Interviewer: The target is the C-terminal domain of TonB from Haemophilus ducreyi: KAALQRALQHRANNAYPAREKMMRKTGVVTLGFTISPSGKLIDVTVLNSSGNQNLDAAAVQAAEATKVAPPPIGFPPNVTVPIKFSIQ

The starting antibody Fv, numbered sequentially along each chain, is: VH: QVQLVQSGAEVKKPGASVKVSCKAFGYTFTDYFMHWVRQAPGQGLEWVGWIDTYSGETRYAQKFQGRVTMTRDTSISTAYMELSRLRSDDTAVYYCARRRWGEPPAFDSWGQGTMVTVSS VL: DIQMTQSPSSVSASVGDRVTIACQASQYISNKVNWYQQRPGKAPQLLIYKASNLQSGVPSRFSGSGSGTDFTLTINSLQPEDFATYYCQQSYTTPWTFGGGTKLEIK

This is the structural model for those sequences.
Amino acid sequence: KAALQRALQHRANNAYPAREKMMRKTGVVTLGFTISPSGKLIDVTVLNSSGNQNLDAAAVQAAEATKVAPPPIGFPPNVTVPIKFSIQ
Amino acid sequence: QVQLVQSGAEVKKPGASVKVSCKAFGYTFTDYFMHWVRQAPGQGLEWVGWIDTYSGETRYAQKFQGRVTMTRDTSISTAYMELSRLRSDDTAVYYCARRRWGEPPAFDSWGQGTMVTVSS
Amino acid sequence: DIQMTQSPSSVSASVGDRVTIACQASQYISNKVNWYQQRPGKAPQLLIYKASNLQSGVPSRFSGSGSGTDFTLTINSLQPEDFATYYCQQSYTTPWTFGGGTKLEIK
């Protein structure tokens, strides 16, 4: 889970919407999803909004674009991950 | 066949609590989250919250924070919703509904509903 | 919270008619819309998920379409058992919210 969170955070950082970053809009988006046998993140849901629709959408799109290693046996069927958009 | 069977109708006074049960049949109980959705008479549907039947973790709509508690007993495949400090506007049919992460990302089976009436 | 606005609130139609019900989300929600049918005195039943996927056991006269903010449920060749209330529901963000419902009545 820690490696997954780091990968998602890294992709989300690179997907920080330019307008929101310029205006210094920050926030935390909490996502819920499951990992398919192929390593895709599916059923990506916003569990807690950042309060900014564009930051939320960026987080969702980053998660949907992320591929990870297939989950090991016993990995939770549902995953909750916070994604932070911050300056610096 | 998948079936969710809920406890019977309840009549309560304002300020009381109610606990509704939902027993699952025909599937692995811990594979699905149990959600609760209510419907006031003649009105639409309102999501109350969920419980992860595997871990016991819960999430509640903000409107119900502090008044609702969802639990489960995996040994009897049963989920519970308790709503406290009841008000007349809590009068509704309360449904349990299952949803798993993945597909379908939807409430694909519902209990028959439990009428809770709050009257002074 | 995402508001789901359904239209019309009620519709009167005859057996054999084609009926279209609209649902609009207050923000972009991709294709993450589900549709439910609720007959009087009964629990809702899933019809359509992810905007256009027909749930197993649901007759093919039901179909859904849309993406983004605007979604439709279509019933082709209306049957007597289709007289019910229909709800859309977004599954994009919590709290999960439903449209106000569309009551389909026999003419």

Designer: All structures and outcomes here are computed by comparing predicted interfaces, not measured.

Interviewer: The first design combines H:Pro105His in the heavy chain with L:Thr94Leu in the light. The proline rests against target Asp43, while the threonine hydrogen-bonds to the backbone of target Val46 and Leu47. What happens?

Designer: The pair is predicted to be very damaging, so the starting antibody remains the working design. No reliable binding arrangement emerges, and neither change can be blamed individually.

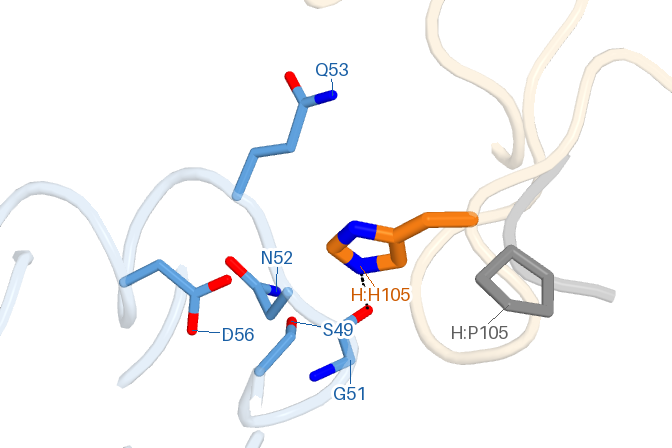
H:Pro105His, with the old binder overlaid on the new pose: old side chain gray, new one orange, and target residues, including Asn52, Gln53 and Asp56, blue. Throughout, dashed lines are the polar contacts of just the one model drawn; only those that persist from model to model count as bonds in the text.

Interviewer: What about H:Trp101Arg? The tryptophan lies across target Gly32, Phe33, Asp43, Thr45, Leu47 and Asn78.

Designer: Predicted affinity is lower, so tryptophan stays. Arginine packs only against target Pro77, and the H:Gly102 backbone switches its hydrogen bond from target Asp43 to Thr34. A flexible, charged chain probably substitutes poorly for an aromatic face.

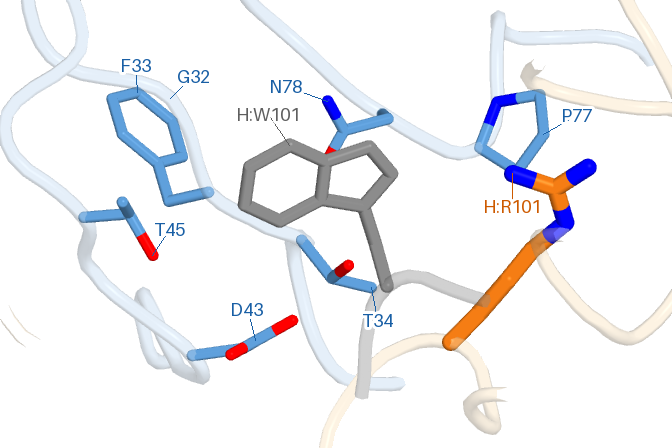
H:Trp101Arg, with target residues including Thr34, Asp43 and Pro77.

Interviewer: And L:Tyr92Phe? The tyrosine touches target Val60 and pairs its backbone with target Val46.

Designer: A slight predicted gain makes this the working design. Phenylalanine keeps both contacts and also packs against Val46. Dropping the hydroxyl may suit these nonpolar valines.

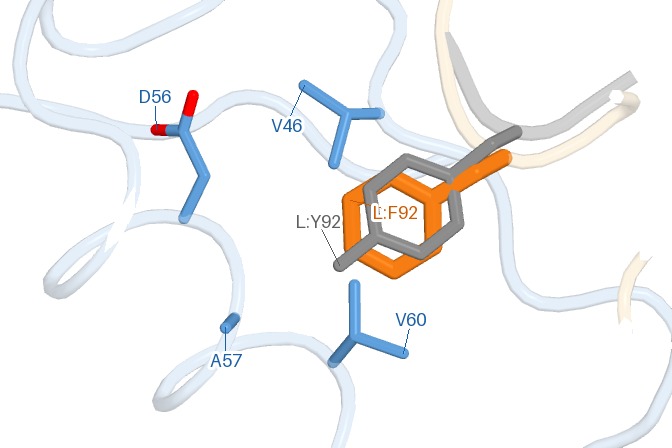
L:Tyr92Phe beside target Val46, Asp56, Ala57 and Val60.

Interviewer: Next come L:Ser91Gly, L:Phe92Tyr and L:Thr93Ser. The serine grazes target Thr45. The other two hydrogen-bond to and pack against target Val46, with the phenylalanine also reaching Val60.

Designer: The modelled interface deteriorates sharply, and none is kept. The antibody cannot be placed with confidence, so contacts offer no explanation.

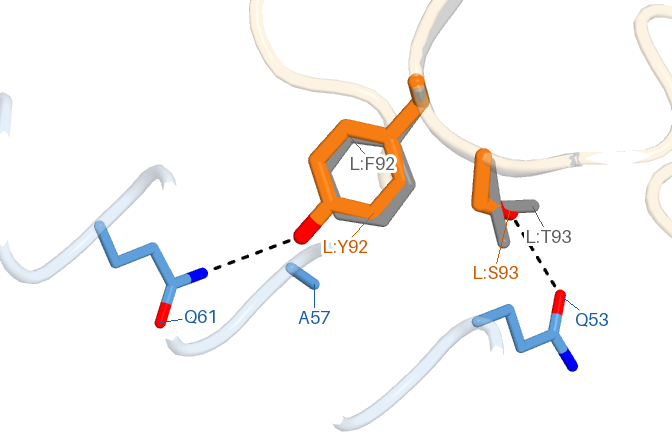
L:Phe92Tyr and L:Thr93Ser, with the old binder overlaid on the new pose, near target Gln53, Ala57 and Gln61.

Interviewer: How does H:Trp101Tyr fare, given the tryptophan's broad contact around target Phe33, Leu47 and Asn78?

Designer: It brings a large predicted loss and is dropped. No dependable pose remains. In this sequence context, the smaller ring apparently cannot stand in for tryptophan.

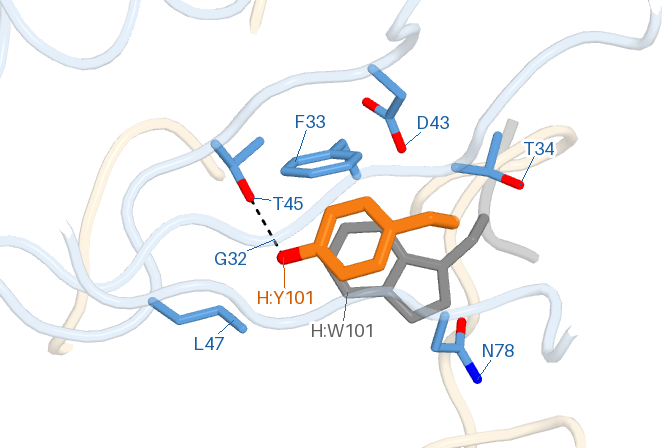
H:Trp101Tyr, with target residues including Phe33, Leu47 and Asn78.

Interviewer: What about L:Thr93Ser alone? The threonine packs against target Val46 and hydrogen-bonds to its backbone.

Designer: It is predicted to be slightly helpful and joins the working design. Serine preserves both interactions, suggesting that threonine's methyl group is dispensable. The contacts don't explain the small gain.

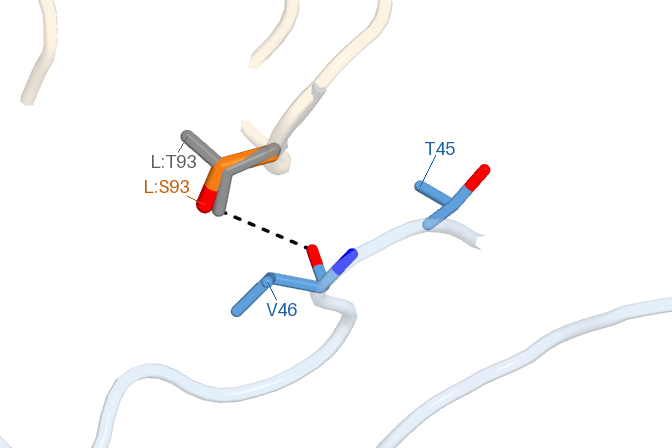
L:Thr93Ser beside target Thr45 and Val46.

Interviewer: And H:Pro104Leu, where the proline has no consistent target contact?

Designer: It is predicted to be harmless, without benefit, so proline stays. Leucine finds no steady partner either, which may explain the indifference. Nearby, H:Glu103 gains contact with target Ile42, while H:Trp101 loses target Phe33.

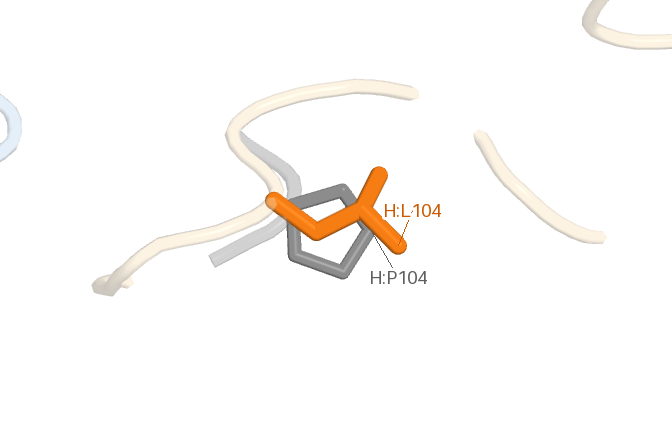
H:Pro104Leu, with no target residue close enough to draw.

Interviewer: What does L:Phe92Tyr do alone? The phenylalanine touches target Val46 and Val60 and shares a backbone bond with Val46.

Designer: Predicted affinity is about the same, and phenylalanine stays. Tyrosine keeps the backbone bond but loses the packing, while H:Asp52 gains a hydrogen bond to target Asn78. Any preference between these rings looks marginal. This design differs from the earlier triple change only by having L:Ser91, which implicates L:Ser91Gly in that loss, perhaps through a looser loop.

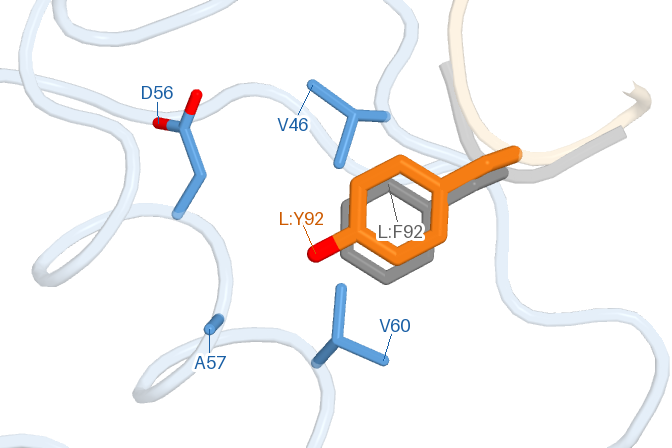
L:Phe92Tyr beside target Val46, Asp56, Ala57 and Val60.

Interviewer: Now take H:Gly102Arg, L:Gln27His and L:Ser93Arg. The glycine's backbone bonds to target Asp43, the glutamine touches target Gln53, and the serine engages target Val46.

Designer: Together they are predicted to be very harmful, so the working design stands. There is no trustworthy pose. Arginines might crowd places where small residues approach the target closely, but no single change is isolated.

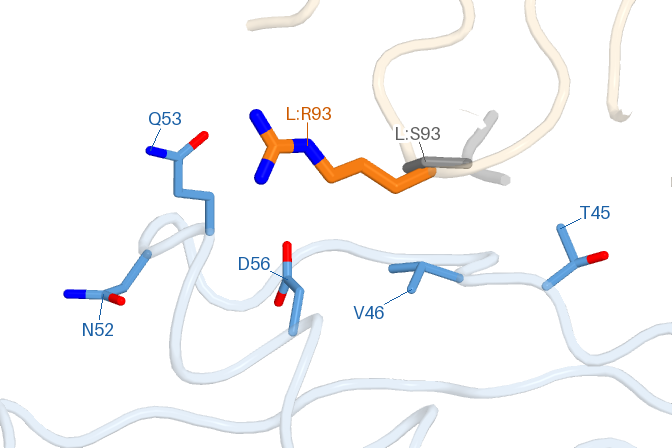
L:Ser93Arg, with target residues including Thr45, Val46 and Gln53.

Interviewer: What about H:Asp52Thr, H:Trp101Tyr and L:Phe92Met? The aspartate brushes target Asn78, the tryptophan covers its broad patch, and the phenylalanine meets target Val46 and Val60.

Designer: The modelled interface improves, and all three are carried forward. H:Thr52 still only brushes Asn78, while H:Tyr101 settles against target Pro77 and Asn78. L:Met92 keeps the backbone bond and the Val60 contact. H:Tyr54 now reaches target Pro76 and Pro77, and H:Gly102 bonds to target Thr34 instead of Asp43.

Since H:Trp101Tyr alone is a large predicted loss, the surrounding changes probably let it adopt this arrangement, though none can take sole credit.

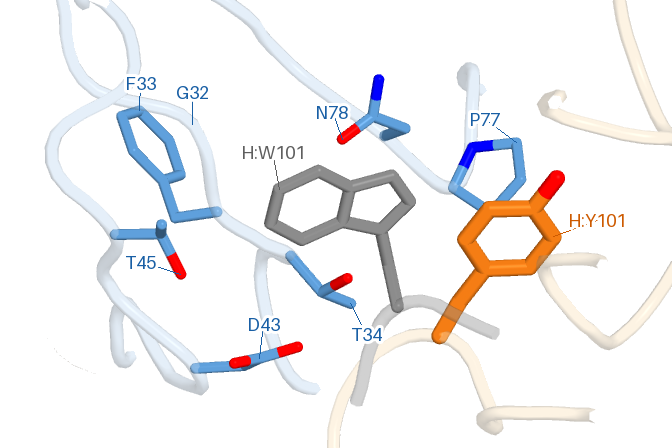
H:Trp101Tyr, with target residues including Thr34, Pro77 and Asn78.

Interviewer: And H:Thr52Asp with H:Tyr101Arg? The threonine skims target Asn78, and the tyrosine lies against Pro77 and Asn78.

Designer: That is a predicted loss, so neither is adopted. Aspartate still skims Asn78, but arginine holds only Pro77. H:Gly102 loses its bond to target Thr34, and H:Pro105 leaves target Asp43, although H:Glu103 gains contacts. This fits a preference for an aromatic at H:101, without separating the two changes.

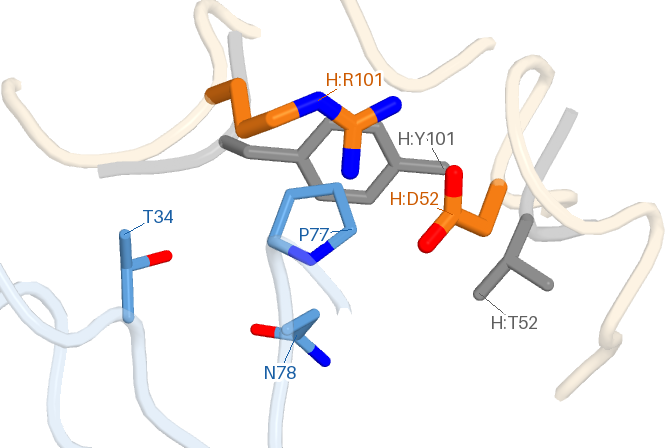
H:Tyr101Arg and H:Thr52Asp beside target Thr34, Pro77 and Asn78.

Interviewer: Consider H:Tyr54Lys with H:Ala106Thr. The tyrosine bonds to the backbone of target Gly74 and touches Pro76 and Pro77. The alanine has no steady target partner.

Designer: Predicted affinity is much lower, and both are discarded. The antibody's placement becomes uncertain, leaving it unclear whether the lysine, the bulkier threonine or their combination is responsible.

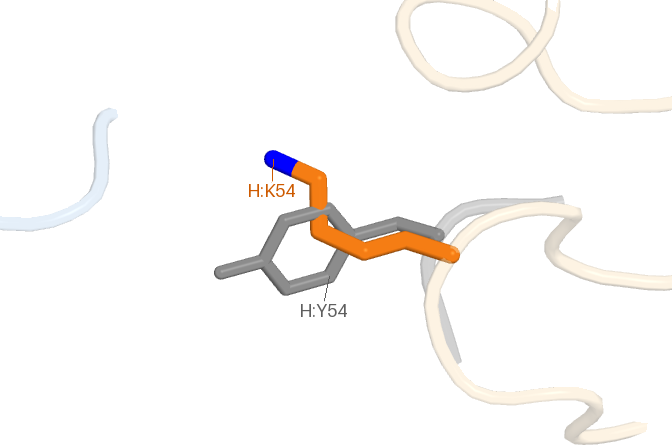
H:Tyr54Lys, with the old binder overlaid on the new pose and no target residue close enough to draw.

Interviewer: How about H:Tyr54Glu with L:Thr94Ile? The tyrosine has those same contacts, and the threonine bonds to the backbone of target Val46 and Leu47.

Designer: The pair is predicted to be advantageous and enters the working design. Glutamate retains only Pro77. Isoleucine keeps the Val46 backbone bond and packs against Leu47, whose backbone loses its bonds to both this position and H:Arg59. Nonpolar packing may outweigh those losses, but either change could supply the gain.

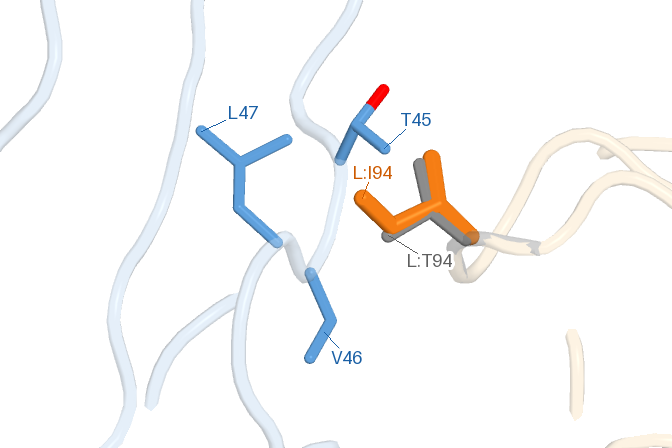
L:Thr94Ile beside target Thr45, Val46 and Leu47.

Interviewer: What happens with H:Arg99His? The arginine forms a salt bridge with target Asp43.

Designer: The modelled interface deteriorates greatly, so arginine stays. Histidine still hydrogen-bonds to Asp43, but it is shorter and mostly uncharged at neutral pH. The charge pairing is probably what matters.

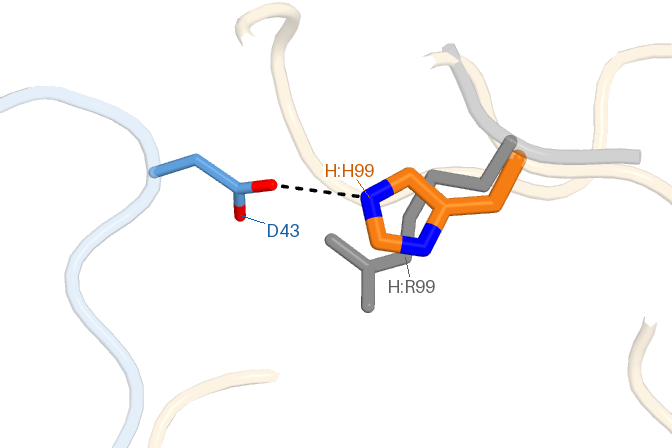
H:Arg99His beside target Asp43.

Interviewer: And H:Gly102Arg with H:Pro105Arg? The glycine's backbone bonds to target Thr34, and the proline rests against target Asp43.

Designer: The predicted loss is large, and neither is kept. No convincing pose appears. Glycine and proline both shape backbones in unusual ways, so replacing them may distort the loop, despite adding positive charge near Asp43.

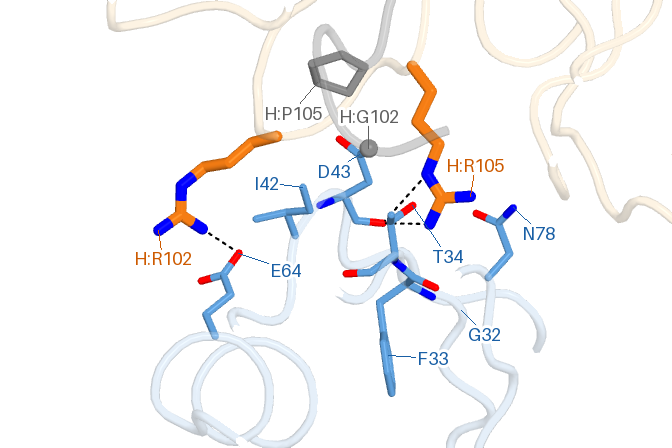
H:Pro105Arg and H:Gly102Arg, with target residues including Thr34, Asp43 and Glu64.

Interviewer: Which design is best overall?

Designer: The one carrying H:Asp52Thr, H:Tyr54Glu, H:Trp101Tyr, L:Tyr92Met, L:Thr93Ser and L:Thr94Ile. Its interface is confidently modelled, and its predicted affinity is much higher than at the start. Its sequence is: VH: QVQLVQSGAEVKKPGASVKVSCKAFGYTFTDYFMHWVRQAPGQGLEWVGWITTESGETRYAQKFQGRVTMTRDTSISTAYMELSRLRSDDTAVYYCARRRYGEPPAFDSWGQGTMVTVSS VL: DIQMTQSPSSVSASVGDRVTIACQASQYISNKVNWYQQRPGKAPQLLIYKASNLQSGVPSRFSGSGSGTDFTLTINSLQPEDFATYYCQQSMSIPWTFGGGTKLEIK

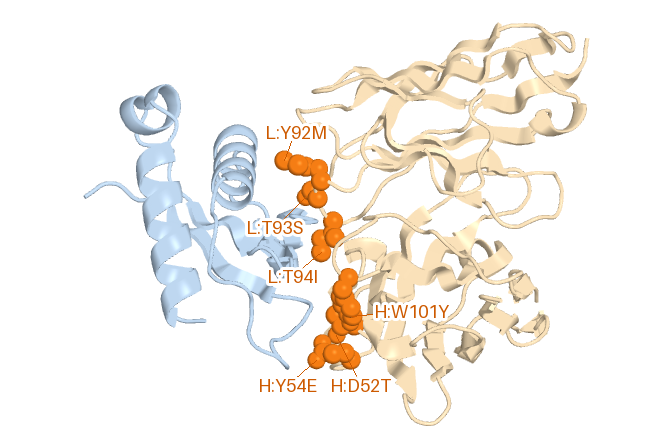
The final complex, with the target pale blue, the binder pale orange and side chains that differ from the start as orange spheres.

Interviewer: What does this target want from a binder?

Designer: The predictions favor backbone pairing from L:92 and L:94 to target Val46, with a small hydroxyl side chain between them. Methionine or an aromatic fits at L:92 near target Val60, and isoleucine at L:94 joins H:Trp50 against target Leu47.

They strongly favor H:Arg99 opposite target Asp43. The best design also keeps the salt bridge from L:Lys32 to target Glu64, though no change tests it. H:101 prefers an aromatic near target Asn78, with tyrosine succeeding only alongside other changes.

They disfavor arginine at H:101, histidine at H:99 and glycine at L:91. Replacing H:Gly102 or H:Pro105, or adding positive charge at H:54 or L:93, also looks risky, although that evidence comes only from combined changes.